Interviewer: The target is a bacterial VapC family toxin from a type II toxin-antitoxin system: MTYLLDAHTLLWFVAGDATLPLSVRNLIEDRKTRRFVSIATLWEIAIKVNLGKLTMAVGFKELAPHYLLENDMSILPISVPHLQRFVQLPYHHRDPFDRLLIAQSIVEDMPILSRDGVFDAYDSERIWG

The starting design is a 64-residue minibinder: QELTQEEAFAAFEKMMEVSGPEMLELYEEHGDIFDDDSDADEDEVPEAQEQFLEILLAALEALQ

The predicted pose of the binder on its target:
């Protein structure tokens, strides 16, 4: 099973934050699963940390590529099909980084590990414990 | 062809170099439009999304 992590899920996992449900942490740590972080999510984190809208427990260079490698997290690049889907998505969620992640989830058939219930308005599958 | 982790991170760094300042500016000046709770006009949301896409496309072009 292949999962896509959103920004908060990744940051809570890295920080050992109890906000991350144990069931979701177990999915991320299960060696039988594959985990992806979108390149768009890395960009979102860098931008929002710079603006003071996200807080990181570690520096960005410690997160990527080092932490991603240690936890068998692959970086998902952005493809033309992802962009084609993105421009067609309705604006139930207005943040374009999240809308791009949703587009990638739909195109790649990867459920998103996310607490954000607004994702349920789209054809993507969301998992939260 | 899948990218290695190092190739993917190098691509991210190039995207940030090329378009990071413009993306930061978009979110700094217009990021409230992207908040689901905002009072933004329906027309403002698609216009800001188009700016995001233009900035993203410029970054992706730099990788080629």
């Amino acid at each position: 099973m292949t999962y896509l992590l959103d920004a908060h899920t990744l940051l809570w996992f890295v920080a050992g934050d109890a906000t991350l449900p144990l069931s979701v942490r177990n999915l991320i740590e299960d060696r039988k699963t594959r985990r992806f972080v979108s390149i768009a999510t890395l960009w979102e984190i860098a931008i929002k940390v710079n603006l003071g809208k996200l807080t990181m427990a570690v520096g960005f260079k410690e997160l990527a590529p080092h932490y991603l490698l240690e936890n068998d997290m692959s970086i998902l690049p952005i493809s033309v099909p992802h962009l084609q889907r993105f421009v067609q998505l309705p604006y139930h969620h207005r943040d374009p980084f999240d809308r791009l992640l949703i587009a990638q989830s739909i195109v790649e058939d990867m459920p998103i590990l996310s607490r954000d219930g607004v994702f349920d308005a789209y054809d993507s599958e969301r998992i939260w414990g | 062809q899948e990218l290695t982790q190092e190739e993917a991170f190098a691509a991210f760094e190039k995207m940030m170099e090329v378009s990071g300042p413009e993306m930061l500016e978009l979110y700094e000046e217009h990021g409230d439009i992207f908040d689901d709770d905002s009072d933004a006009d329906e027309d403002e949301v698609p216009e800001a999304q188009e700016q995001f896409l233009e900035i993203l496309l410029a970054a992706l072009e730099a990788l080629q």

Where does it sit?

Designer: Its first helix runs past target Ile75, Trp43 and Ile47, its middle section lies by target Arg94, and its third helix meets target Pro96, Phe86 and Leu83. All structures and binding effects here come from computation, not measurement.

Interviewer: The first candidate is A40R, where the binder's loop alanine grazes target Arg94. Is it a weaker or stronger partner?

Designer: Apparently neither, by prediction, so the starting design remains the incumbent. The arginine also only grazes Arg94, probably too little contact to matter.

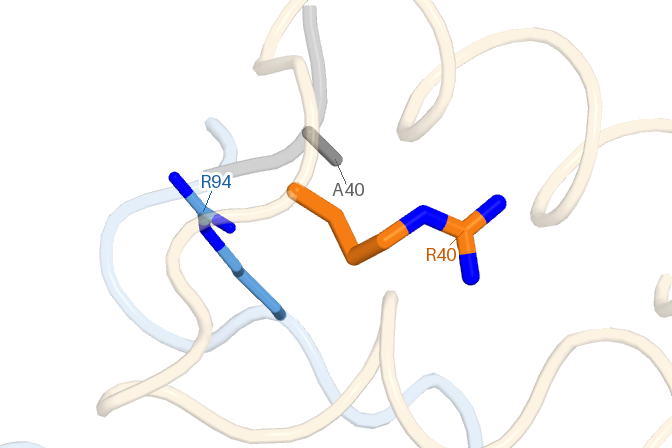
A40R beside target Arg94, with the old side chain gray, the new one orange and target residues blue. The close-ups each come from a single predicted structure, whose polar contacts are dashed; only those that persist from model to model count as bonds in the text.

Interviewer: In the third helix, binder Leu56 rests on target Trp43. Verdict on L56V?

Designer: Beneficial, as modelled, and it becomes the incumbent. Valine lies against target Ile78 and Leu83 instead, while binder Gln5 and Phe9 gain contact with target Ile75. The shorter side chain may let the helices settle more snugly.

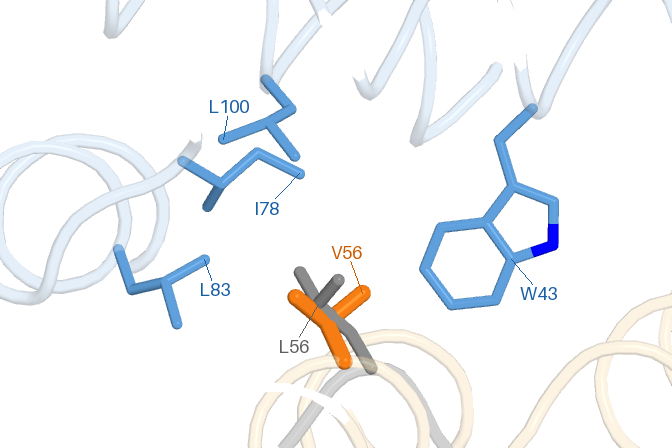
L56V with target Trp43, Ile78, Leu83 and Leu100.

Interviewer: Take Q5T/E28Y/F52M. Binder Gln5 hydrogen-bonds to the backbone of target Met73 and Ile75, Glu28 touches target Leu51, and Phe52 covers target Phe86, Pro96, Phe97 and Leu100. Does this candidate hold on as well?

Designer: No, it is predicted to hold on less well. Tyr28 keeps its neighbour, but Thr5 lacks the bond to target Ile75 and Met52 misses target Phe86. Either loss could contribute.

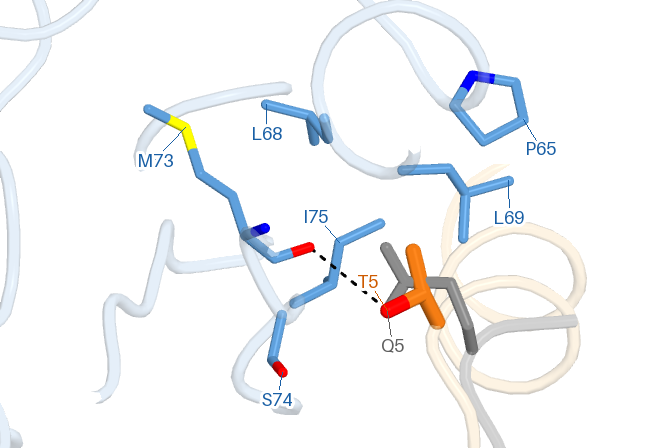
Q5T with target Leu69, Met73, Ser74 and Ile75.

Interviewer: Q5N/I33V/Q49N changes that same Gln5, along with Ile33, which skims target Arg94. Binder Gln49 touches target Tyr91 and Pro96 and hydrogen-bonds to Arg99 and the Arg94 backbone. Is this a downgrade?

Designer: No, a predicted upgrade, and all three changes join L56V in the incumbent. Both asparagines keep the hydrogen bonds, with Asn5 adding target Ser74 and Asn49 adding target Phe86. Val33 now rests on target Arg94. Shorter side chains may allow a closer fit, though no single change can take the credit.

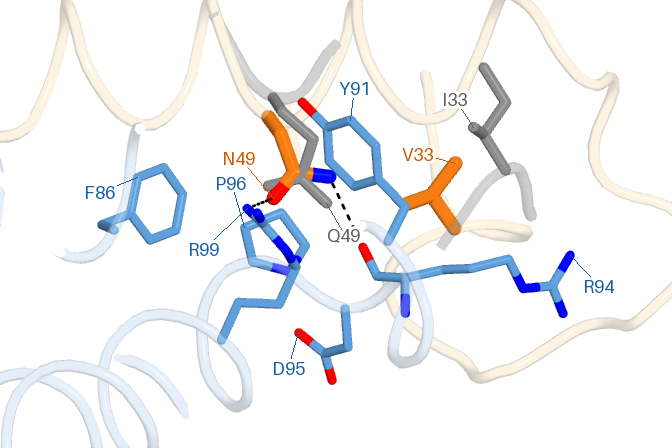
Q49N and I33V with target Phe86, Tyr91, Arg94, Pro96 and Arg99.

Interviewer: Y27F/D36P/N49L replaces the hydrogen-bonding Asn49, plus Tyr27, which lies on target Ile47, Lys48, Leu51 and Lys53, and Asp36, which brushes target Arg94. Does it favour or disfavour binding?

Designer: It disfavours binding in the model. Phe27 contacts target Ile47, Pro96 and Phe97, and Pro36 stays peripheral. Leu49 keeps the same neighbours, but its side chain cannot hydrogen-bond to target Arg94 or Arg99, a plausible cost.

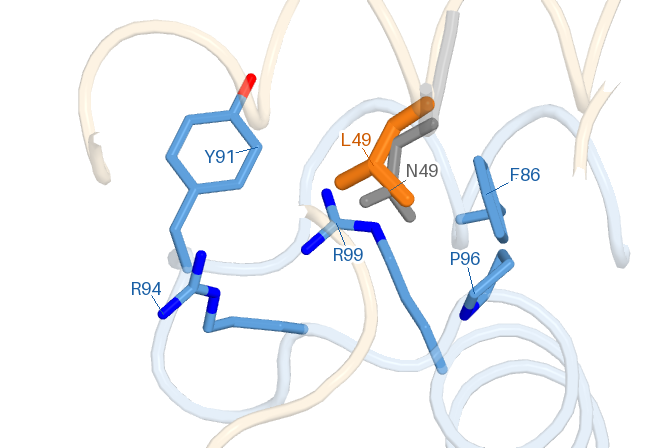
N49L with target Phe86, Tyr91, Arg94, Pro96 and Arg99.

Interviewer: In A48I/N49R/V56L, binder Ala48 starts out skimming target Pro96, Asn49 has those hydrogen bonds, and Val56 meets target Ile78 and Leu83. Weaker or stronger?

Designer: Weaker, the prediction suggests. Ile48 finds no steady contact, Arg49 keeps only target Tyr91, and Leu56 only target Leu83. A long, positive side chain probably sits badly near two target arginines, and the candidate also undoes the helpful L56V.

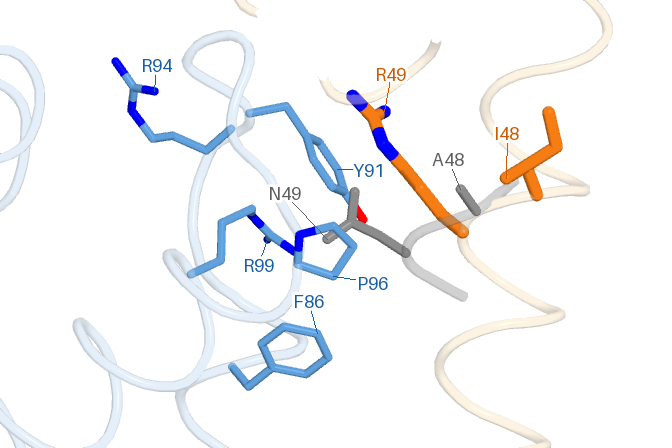
N49R and A48I with target Tyr91, Arg94, Pro96 and Arg99.

Interviewer: Binder Phe9 touches target Ala64, Pro65 and Ile75, Gly20 grazes target Trp43, and Met23 meets target Trp43, Ile47 and Phe97. Verdict on F9V/G20I/M23Y?

Designer: Strongly detrimental, as computed. Val9 retains only target Pro65, Ile20 makes glancing contacts, and Tyr23 loses target Trp43. Binder Asn5 also loses both bonds to the target backbone. Removing bulk in one place and adding it further along may unseat the first helix.

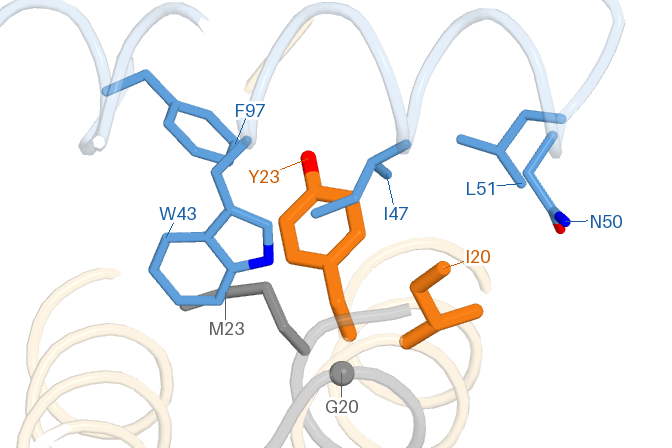
M23Y and G20I with target Trp43, Ile47, Asn50 and Phe97.

Interviewer: A11W/V33Y/F52Y alters Ala11, just within reach of target Ile39, Val33 on target Arg94, and Phe52 in its hydrophobic patch. Does it hold on as well as the incumbent?

Designer: No, its predicted hold is weaker. Trp11 reaches target Pro77, but Tyr33 only brushes target Arg94. Tyr52 keeps the phenylalanine's neighbours, so its hydroxyl may be unwelcome in that nonpolar setting, though the changes are not separated.

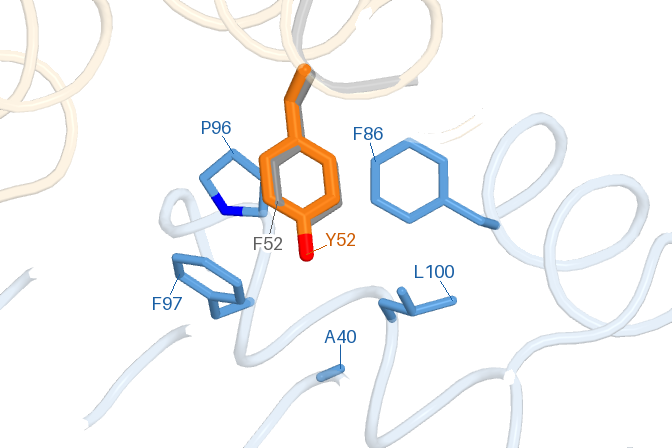
F52Y with target Phe86, Pro96, Phe97 and Leu100.

Interviewer: Near the binder's end, Leu60 lies on target Ile78, Ser79 and Leu83. Should L60V count as a downgrade?

Designer: No, essentially a lateral move in the model, and the incumbent stays. Valine keeps only target Ile78, which suggests the other contacts add little here.

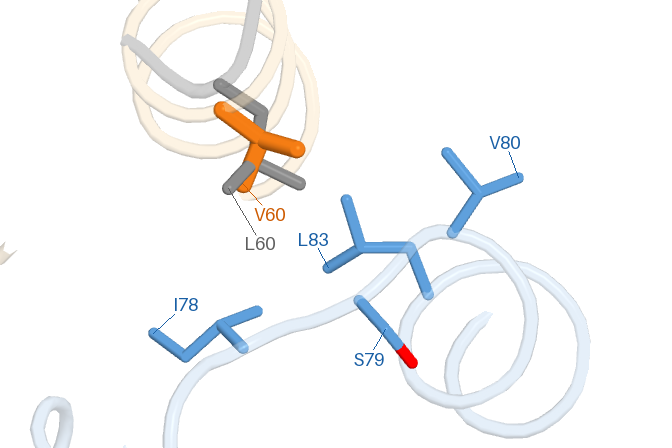
L60V with target Ile78, Ser79, Val80 and Leu83.

Interviewer: Consider F9M/F12L/Y27F. Binder Phe9 sits by target Pro65, Phe12 on target Ile39, Leu42, Trp43 and Phe60, and Tyr27 by target Ile47 and Lys53. Does this favour or disfavour binding?

Designer: It is predicted to do neither, and is not kept. Met9 and Leu12 preserve their predecessors' contacts, while Phe27 trades target Lys53 for Phe97. Hydrophobic coverage seems to matter more than aromatic rings at binder positions 9 and 12.

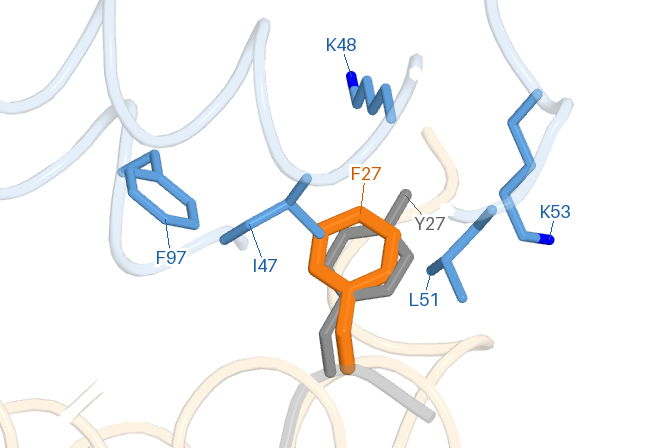
Y27F with target Ile47, Lys48, Leu51, Lys53 and Phe97.

Interviewer: A8V/A40Q/F52M changes Ala8 on target Ile75, Ala40 at the fringe of target Arg94, and Phe52 amid target Phe86 and Phe97. A weaker or stronger partner?

Designer: Weaker, it appears from the model. Yet Val8 adds target Ile39 and Pro77, Gln40 settles on target Arg94, and Met52 keeps the whole patch. Binder Leu3 and Leu60 lose contacts, but there is no clear explanation.

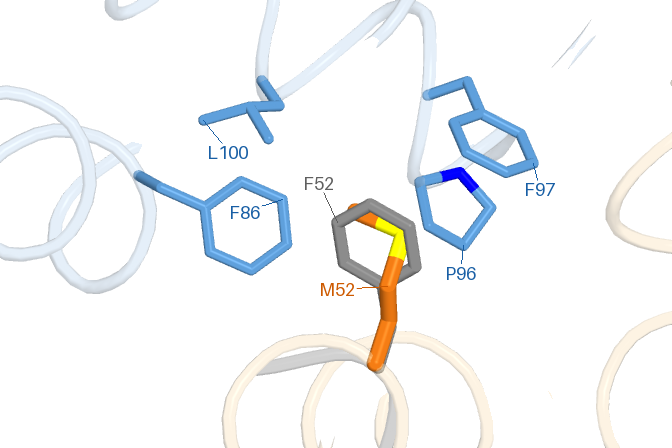
F52M with target Phe86, Pro96, Phe97 and Leu100.

Interviewer: Binder Asp36 brushes target Arg94, Phe52 fills that same patch, and Leu53 touches target Leu83, Phe86 and Val87. Verdict on D36L/F52R/L53G?

Designer: Severely detrimental, by prediction. The binder cannot be placed reliably, so I have no new contacts to describe. Plausibly, arginine brings charge to a nonpolar surface while glycine removes packing and loosens the helix.

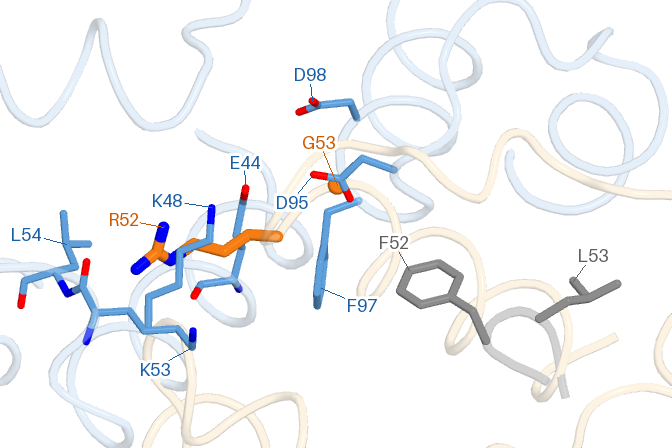
F52R and L53G, with the variant laid onto the earlier design's pose and target Glu44, Lys48, Asp95 and Phe97 drawn.

Interviewer: A11L/M16S/L60F involves Ala11, skimming target Ile39, Met16 on target Trp43, and Leu60 on target Ile78, Ser79 and Leu83. Does it hold on as well?

Designer: No, it is expected to hold less well. Leu11 remains marginal, Ser16 hardly reaches target Trp43, and Phe60 shifts to target Ser79 and Val80. Reduced hydrophobic packing at either of those last two positions could be responsible.

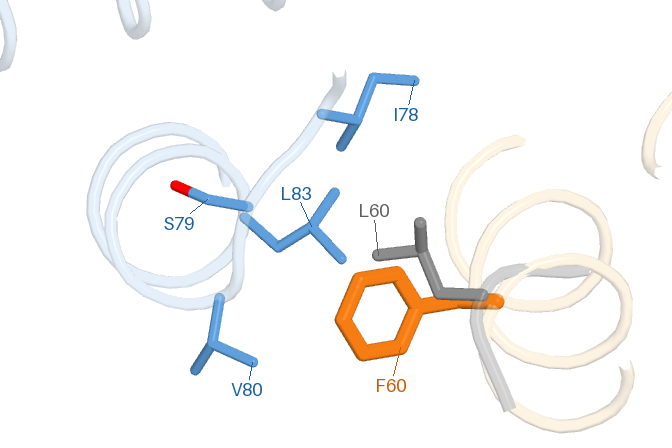
L60F with target Ile78, Ser79, Val80 and Leu83.

Interviewer: In the binder's loop, Ser38 now only grazes target Arg94. Is S38Y a downgrade?

Designer: No, a lateral move as computed, so serine stays. Tyrosine makes the same glancing contact, and its ring presumably finds little to rest against.

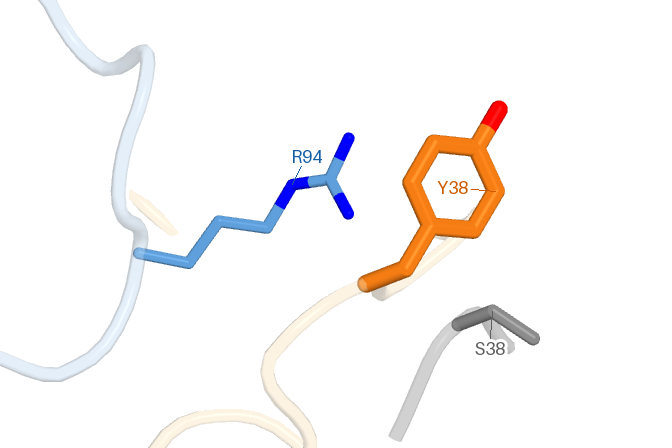
S38Y beside target Arg94.

Interviewer: Binder Leu3 touches target Pro77, Ser19 touches target Trp43, and Met23 spans target Trp43, Ile47 and Phe97. How does L3Y/S19F/M23A affect binding?

Designer: It strongly disfavours predicted binding. Tyr3 keeps target Pro77, but Phe19 scarcely meets target Trp43, and Ala23 loses target Ile47 and Phe97. Both candidates replacing Met23 fare very poorly, hinting that its flexible chain fits especially well, though each carries other changes.

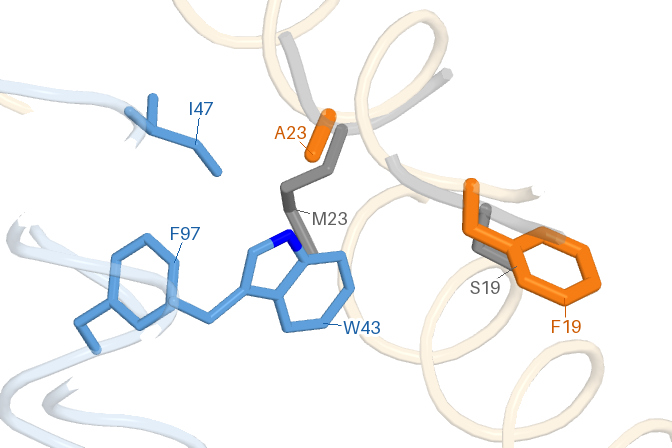
M23A and S19F with target Trp43, Ile47 and Phe97.

Interviewer: N5Q restores the original residue where binder Asn5 bonds to the backbone of target Met73 and Ile75. Weaker or stronger?

Designer: Apparently neither, as modelled, and asparagine stays. Glutamine keeps the bond to target Ile75 and touches Leu69 and Ser74. The earlier gain from Q5N/I33V/Q49N therefore probably owes more to one or both of the other changes.

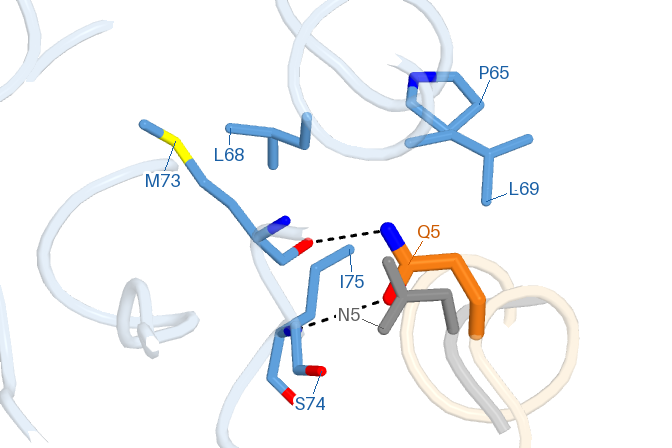
N5Q with target Leu69, Met73, Ser74 and Ile75.

Interviewer: Binder Leu24 leans on target Leu51. Verdict on L24S?

Designer: Neutral, by prediction, leaving the incumbent in place. Serine gives up that contact and just skims target Ile47. Binder Tyr27 and Glu28 also cover target Leu51, which may make the leucine dispensable.

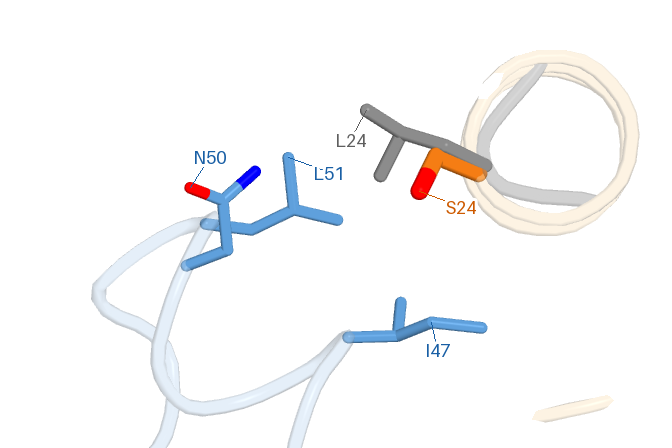
L24S with target Ile47, Asn50 and Leu51.

Interviewer: In the second helix, binder Phe34 lies against target Pro96 and Phe97. Does F34K hold on as well as before?

Designer: No, its predicted hold is far weaker. Lysine loses both contacts and merely brushes target Arg94. This change stands alone, so the loss traces to position 34, probably because a charged chain cannot replace a ring on that nonpolar surface.

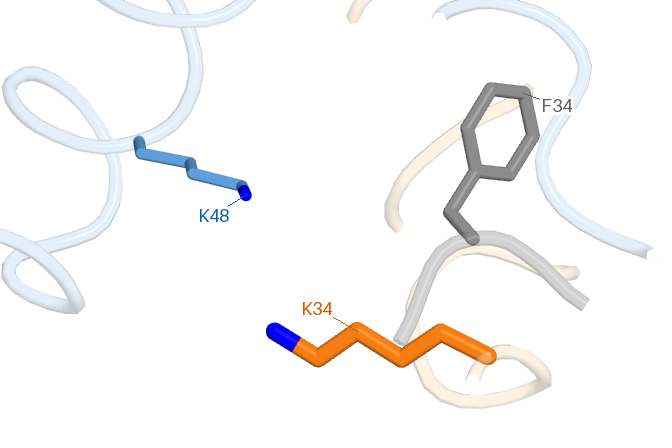
F34K with target Lys48, the old binder laid onto the new pose.

Interviewer: Which design comes out best overall?

Designer: The one carrying Q5N/I33V/Q49N/L56V, predicted to be far better than the start, with a confidently modelled interface: QELTNEEAFAAFEKMMEVSGPEMLELYEEHGDVFDDDSDADEDEVPEANEQFLEIVLAALEALQ

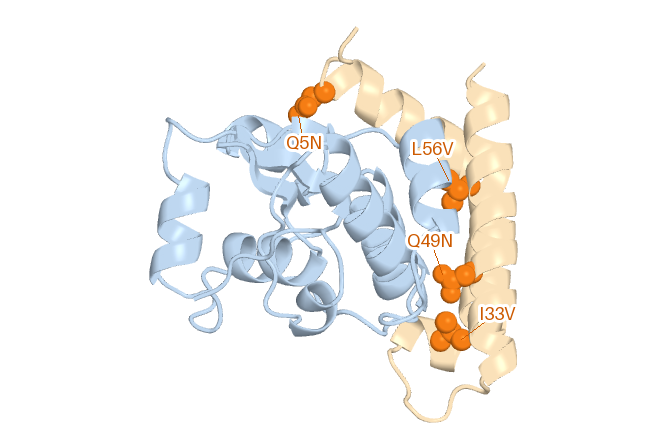
The final complex, with the target pale blue, the binder pale orange and side chains that differ from the start as orange spheres.

Interviewer: What does this target want from a binder?

Designer: The predictions favour nonpolar cover over target Pro96 and Phe97. The clearest case is binder Phe34. Phe52 looks preferred too, since every candidate replacing it does worse, although always with other changes. Along target Trp43 and Ile47, grouped changes likewise support Met16 and Met23, while positions 9 and 12 accept sizeable hydrophobic residues without rings. At position 56, by target Ile78 and Leu83, compact valine beats leucine.

For polar contacts, they favour an amide at binder position 49, bonding to target Arg99 and the Arg94 backbone, and either asparagine or glutamine at position 5, against the target backbone at Ile75. Binder positions 24, 38, 40 and 60 tolerate the single changes tried. The things to avoid appear to be charge on the hydrophobic patch, glycine in the third helix, lost hydrogen bonds at position 49, and large changes in side-chain size around target Trp43.